User: The target is antibiotic biosynthesis monooxygenase from Gimesia: MQETRKTPCYAVIFTSTQTDTQQGYTEMAARMQELAQQQPGFIRMESVRSPEGKGITISYWQDLPSIRGWKENPEHQEAQRLGKQKWYRDFTIEIAKIESVSHFPQD

The starting nanobody, numbered sequentially along its chain, is: EVKLVESGGGLVQPGGSLRLSCAASGSLSSLYYVGWYRQTPGKQRDLVADILSNGSTDYGDSVKGRFTISRDNTKNTVYLQMNSLKPEDTAVYYCYGEDYFDRGYWGQGTQVTVSS

The predicted pose of the binder on its target:
Amino acid sequence: MQETRKTPCYAVIFTSTQTDTQQGYTEMAARMQELAQQQPGFIRMESVRSPEGKGITISYWQDLPSIRGWKENPEHQEAQRLGKQKWYRDFTIEIAKIESVSHFPQD
Amino acid sequence: EVKLVESGGGLVQPGGSLRLSCAASGSLSSLYYVGWYRQTPGKQRDLVADILSNGSTDYGDSVKGRFTISRDNTKNTVYLQMNSLKPEDTAVYYCYGEDYFDRGYWGQGTQVTVSS
Repeated sequence: MQETRKTPCYAVIFTSTQTDTQQGYTEMAARMQELAQQQPGFIRMESVRSPEGKGITISYWQDLPSIRGWKENPEHQEAQRLGKQKWYRDFTIEIAKIESVSHFPQD
Repeated sequence: EVKLVESGGGLVQPGGSLRLSCAASGSLSSLYYVGWYRQTPGKQRDLVADILSNGSTDYGDSVKGRFTISRDNTKNTVYLQMNSLKPEDTAVYYCYGEDYFDRGYWGQGTQVTVSS
């Protein structure tokens, strides 16, 4: 049995393609993960990146006010500014409401 | 829901000044990020200047000291004051905003031409 957890109501899906300029990225990404875990309403985060630099990060949140609160964090805003300036060629952000959750294996 | 409309472009002599305006049809306070970008034919858009909701600003290297970005929430407008204009500043200037849910909004663009 997985621990009882709050059903996430929302997912923030960040899809990106990296540039060749990645100085400072790993350190900032680690800082952002640390800070996100401390945010009210944060549930969890998962991230993958292909060898070609295509990345997907999904964060899970209890509600929309929690997502807004994370966006108001000044360090997060600066990280997004740096991403636009140097780390990402392009990115897409999608906010989806989660209608159901199923796990395998059960228990 | 937010529409951005640029104005203030035009033809100006080298050394002259222009002020661009980016008017938001919704509430400007819903945008955490507003930036001015410019594009010349055949090239990617370049960041000119941006401003965060906390008032923090940043500038592209080629415009530092000459351009100033500011926002006026009571007029729902972000301004780009462009001084000491050079022929290299000739471009279409676009206003771009992001809201607190990372939805992006582009304006239509305004042409700036610096020529004698």

Advisor: Every gain, loss or unchanged result here, like every structure, is computed rather than measured.

User: For the candidate with binder mutations S53Y and D58W, which way does binding move?

Advisor: Neither way appreciably, as predicted, so the starting design stays. Y53 rests against the target's Q77, which serine only grazes. W58 lies against the target's Q85 but gives up aspartate's hydrogen bond to it and its contact with R81. Elsewhere, binder E98 gains a salt bridge to target K71, while binder S56 loses its hydrogen bond to target E78. These changes may cancel out.

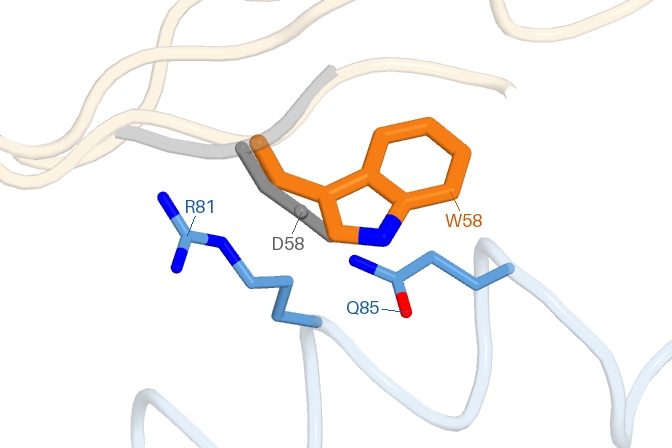
D58W beside target R81 and Q85, with the old side chain gray, the new one orange and target residues blue. These views use one predicted model apiece and draw its polar contacts as dashes; some don't hold up in repeat predictions, and the text doesn't count them.

User: How would you characterise the effect of D50S with F101K?

Advisor: Very unfavourable: predicted binding suffers badly, and both are dropped. The pair removes D50's salt bridge to target R81 and puts a charge where F101 meets the target's largely hydrophobic patch of L64, I67, R68 and I95. Either could hurt, but no reliable bound structure emerges.

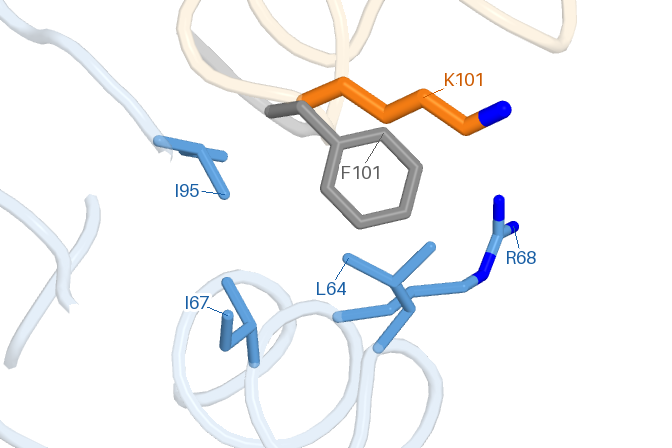
F101K laid onto the earlier design's pose, with target L64, I67, R68 and I95.

User: What's the verdict on S53Q with F101M?

Advisor: Favourable: modelled binding improves, making this the best design so far. Q53 has no lasting contact, and M101 only brushes target L64, R68 and I95, where phenylalanine sits snugly. Binder D50 settles against target R81, while binder S56 loses its hydrogen bond to target E78. These contacts don't explain the gain.

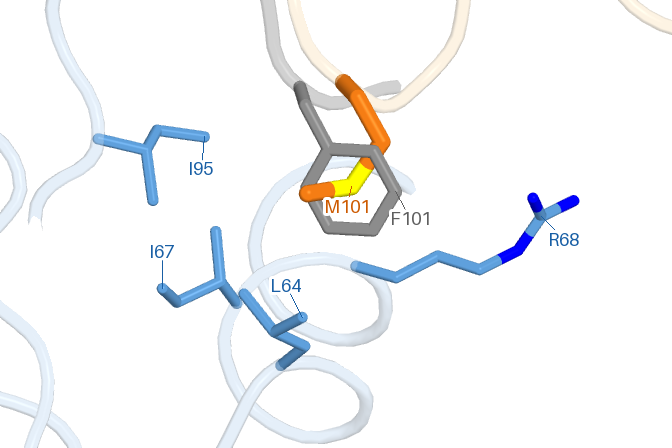
F101M beside target L64, I67, R68 and I95.

User: Tell me whether Y100E with M101F affects binding.

Advisor: It seems to: predicted binding improves, and this becomes the best design so far, retaining Q53. The restored F101 again covers target L64, I67, R68 and I95. Y100 spans target R68, K71 and E72, whereas E100 touches only R68, whose positive charge may suit it. Binder Y32 trades hydrogen bonds to target Q80 and K84 for one to E72, and binder Q53 now bonds to target Q77. Neither mutation can be credited alone.

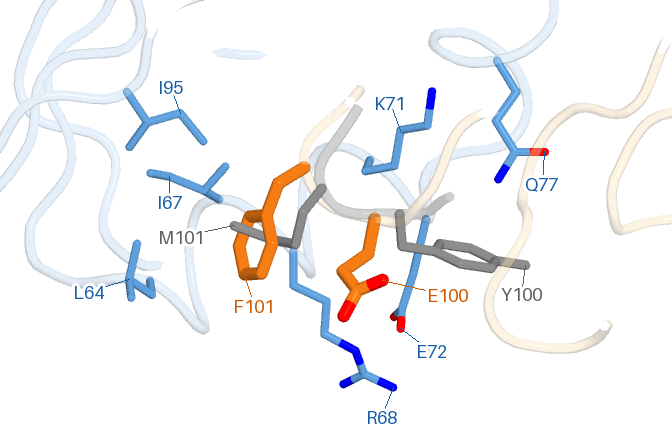
M101F and Y100E amid target L64, I67, R68, K71, E72 and I95.

User: In which direction does R103Q take binding, if any?

Advisor: Upward: computed binding improves, so Q103 joins the best design so far. Neither side chain keeps a contact with the target, so contacts offer no explanation. Shedding a positive charge might help against a site rich in lysine and arginine.

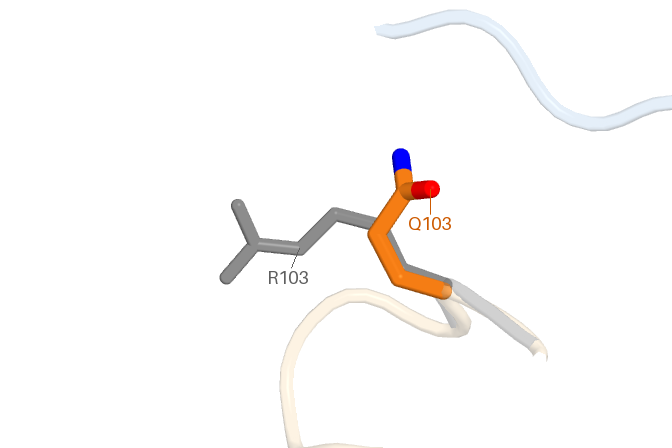
R103Q, with no target residue near enough to draw.

User: Characterise the effect of Y96H.

Advisor: Strongly unfavourable: expected binding suffers, and Y96 stays. The tyrosine lies against target K84, while with histidine the binder cannot be placed reliably. The larger ring may better support the lysine's hydrocarbon stem.

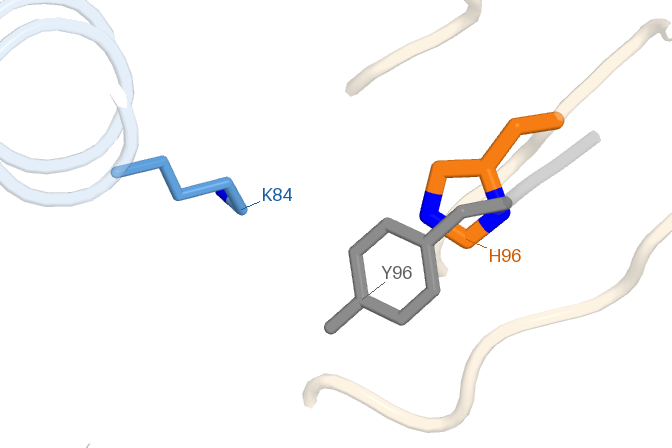
Y96H beside target K84.

User: What's the verdict on Y32M?

Advisor: Unfavourable, with much weaker predicted binding, so Y32 remains. Methionine still touches target K71 and E72 but loses tyrosine's hydrogen bond to E72. This suggests that the hydroxyl, the rigid ring or both matter beyond simply filling space.

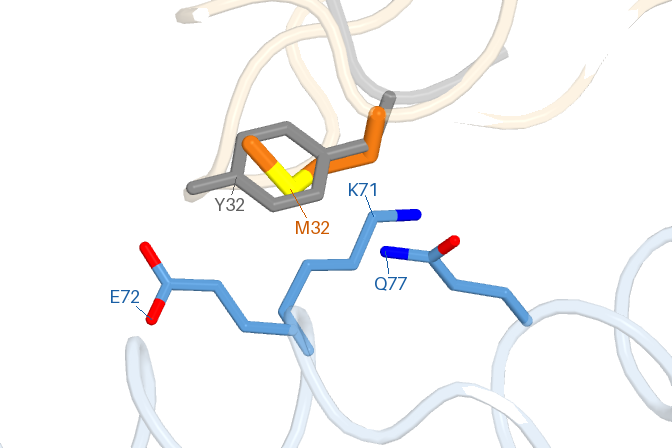
Y32M beside target K71, E72 and Q77.

User: Does S56Y with F101A affect binding?

Advisor: It seems to: modelled binding weakens sharply, and neither is kept. S56 hydrogen-bonds to target R81, where tyrosine may be too bulky, and alanine probably cannot cover the target's hydrophobic patch as F101 does. The complex is too uncertain to show new contacts, and the two effects can't be separated.

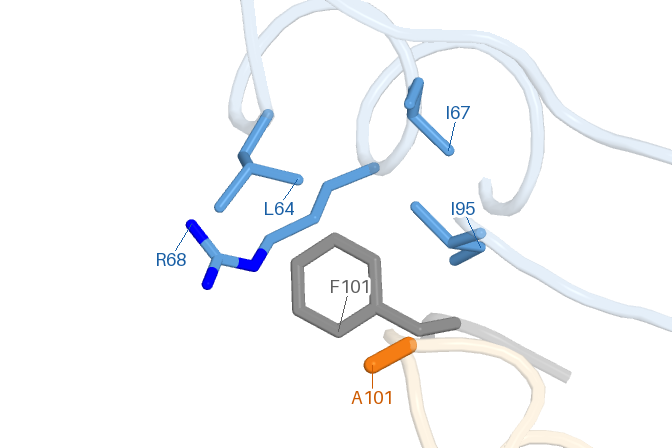
F101A beside target L64, I67, R68 and I95.

User: Which way does binding go with E100F and D102G?

Advisor: Steeply downward in the prediction, so both are discarded. F100 reaches beyond target R68 to K71 and E72. However, G102 loses aspartate's salt bridge to target K71 and hydrogen bond to Q80, and only skims K71 and I93. Binder Y32 also shifts from target K71 and E72 to Q80 and K84. The added packing may not repay the lost polar contacts.

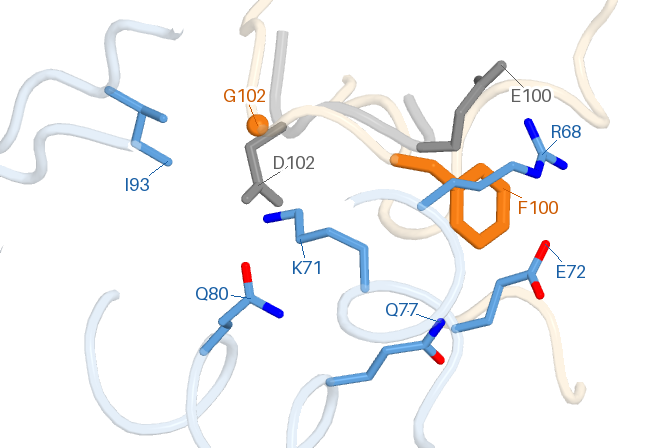
E100F and D102G amid target R68, K71, E72, Q80 and I93.

User: How would you describe the effect of L52Y?

Advisor: Very unfavourable: computed binding suffers greatly, and L52 stays. Leucine rests against target R81; tyrosine keeps that contact, adds one with Q77 and hydrogen-bonds to Q77's backbone. The contacts don't account for the loss, and having more of them guarantees nothing.

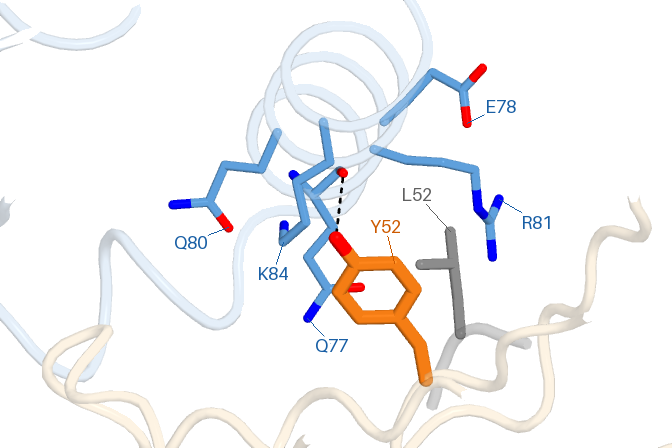
L52Y beside target Q77, E78, Q80, R81 and K84.

User: And the verdict on Y32L with L52M?

Advisor: Unfavourable, with far weaker predicted binding, so neither carries forward. M52 keeps target R81 and adds Q77. L32, like methionine at that position, touches target K71 and E72 without the hydrogen bond. That fits a need for tyrosine at 32, though L52M may contribute.

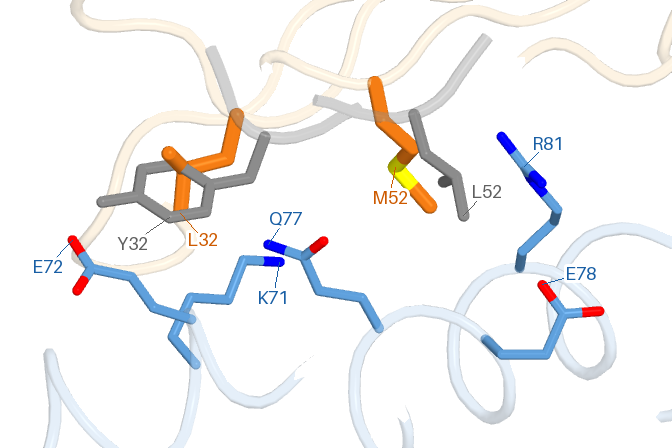
Y32L and L52M amid target K71, E72, Q77, E78 and R81.

User: Tell me whether S56W changes binding.

Advisor: It appears to: expected binding weakens, and S56 is retained. Tryptophan preserves the backbone hydrogen bond with target R81 but loses serine's additional bond to that residue. A small polar side chain seems better suited beside this arginine.

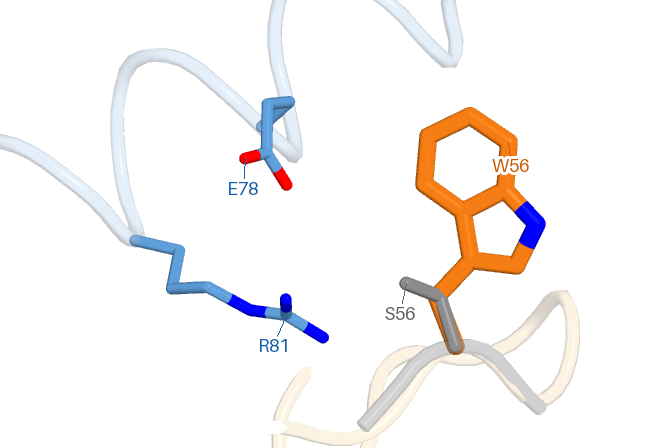
S56W beside target E78 and R81.

User: For Y33A, what is the direction of any change?

Advisor: Downward: predicted binding deteriorates greatly, so Y33 stays. Its ring lies against target K84, and the alanine candidate finds no dependable placement. As with binder Y96, a broad aromatic surface against this lysine seems important.

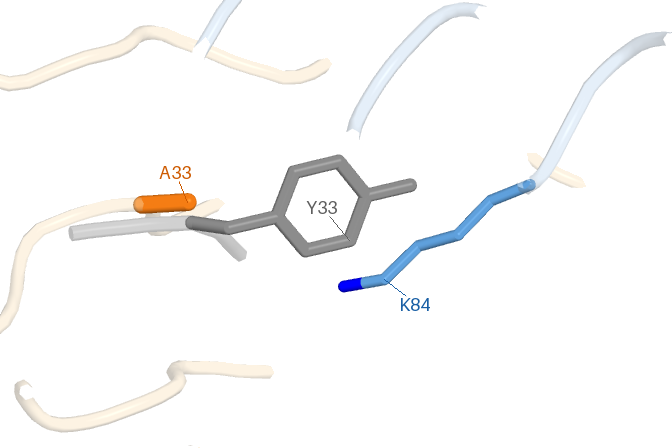
Y33A beside target K84.

User: Characterise the effect of D50A with D102E.

Advisor: Highly unfavourable: modelled binding suffers, and both aspartates stay. Alanine cannot reproduce D50's salt bridge to target R81 or its hydrogen bond to Q85. Glutamate keeps D102's charge, but its extra length may fit poorly among target K71, Q80 and I93. No trustworthy complex emerges, and either mutation could be responsible.

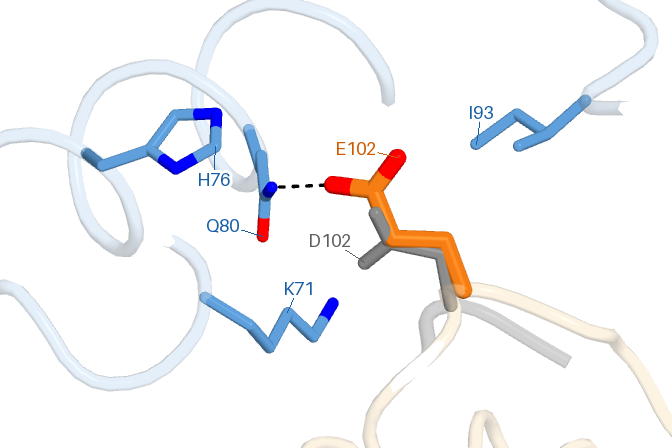
D102E beside target K71, H76, Q80 and I93.

User: What's the verdict on Y32R with E100W?

Advisor: Unfavourable, with much weaker computed binding, so neither is adopted. Arginine replaces the tyrosine bonded to target E72, and tryptophan replaces the glutamate beside target R68. Both make the binder more positive facing a basic surface, which may hurt, although the bound arrangement is unresolved.

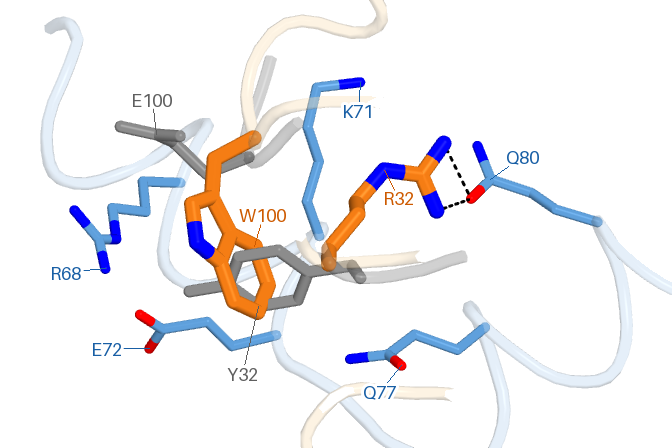
Y32R and E100W amid target R68, K71, E72, Q77 and Q80.

User: Does Y33A with F101V affect binding?

Advisor: It seems to: predicted binding weakens drastically, and the best design so far stands. The binder loses the rings that meet target K84 and the hydrophobic patch, and has no convincing placement. Since Y33A alone is already very damaging, this says little about valine.

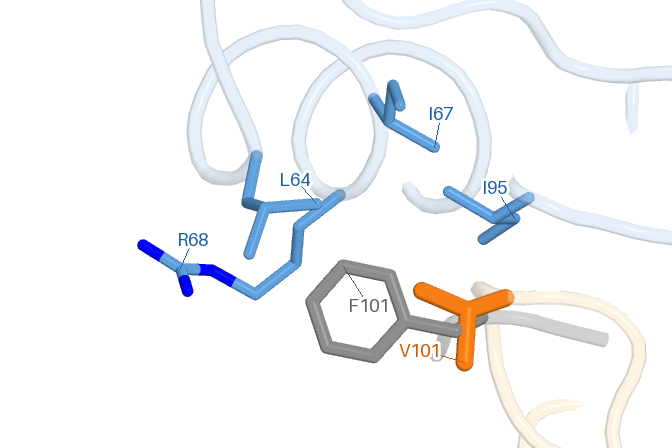
F101V laid onto the earlier design's pose, with target L64, I67, R68 and I95.

User: Which design is best overall?

Advisor: The one carrying S53Q, Y100E and R103Q, which has a confidently modelled interface and is predicted to bind far better than the start: EVKLVESGGGLVQPGGSLRLSCAASGSLSSLYYVGWYRQTPGKQRDLVADILQNGSTDYGDSVKGRFTISRDNTKNTVYLQMNSLKPEDTAVYYCYGEDEFDQGYWGQGTQVTVSS

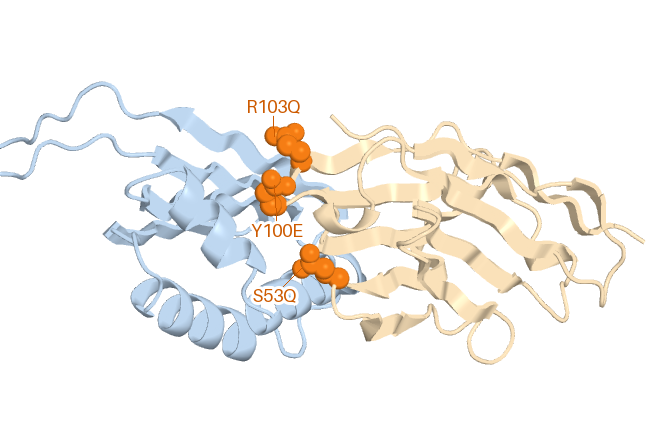
The whole final complex, target pale blue and binder pale orange, with side chains that differ from the start as orange spheres.

User: What does this target want from a binder?

Advisor: The predictions favour acidic side chains facing its basic helices: binder D50 and D58 at target R81 and Q85, binder E98 at target K71 and K84, binder D102 at target K71, and binder E100 at target R68. Support for these comes from contacts and paired mutations, and D58 appears replaceable. Just off the interface, neutral glutamine is preferred to arginine at binder position 103.

They also favour tyrosines at binder positions 33 and 96 against target K84, and at 32 for hydrogen bonding to target E72. Beside target R81, they prefer the binder's leucine at 52 and small, polar serine at 56. The target's L64, I67 and I95 patch appears to suit a large hydrophobic residue at binder position 101, with phenylalanine making fuller contact than methionine.

The predictions argue against replacing those tyrosines or putting bulky aromatics at 52 or 56. Less certainly, because the mutations come in pairs, they discourage altering D50 or D102, adding positive charge at the interface, or making position 101 small.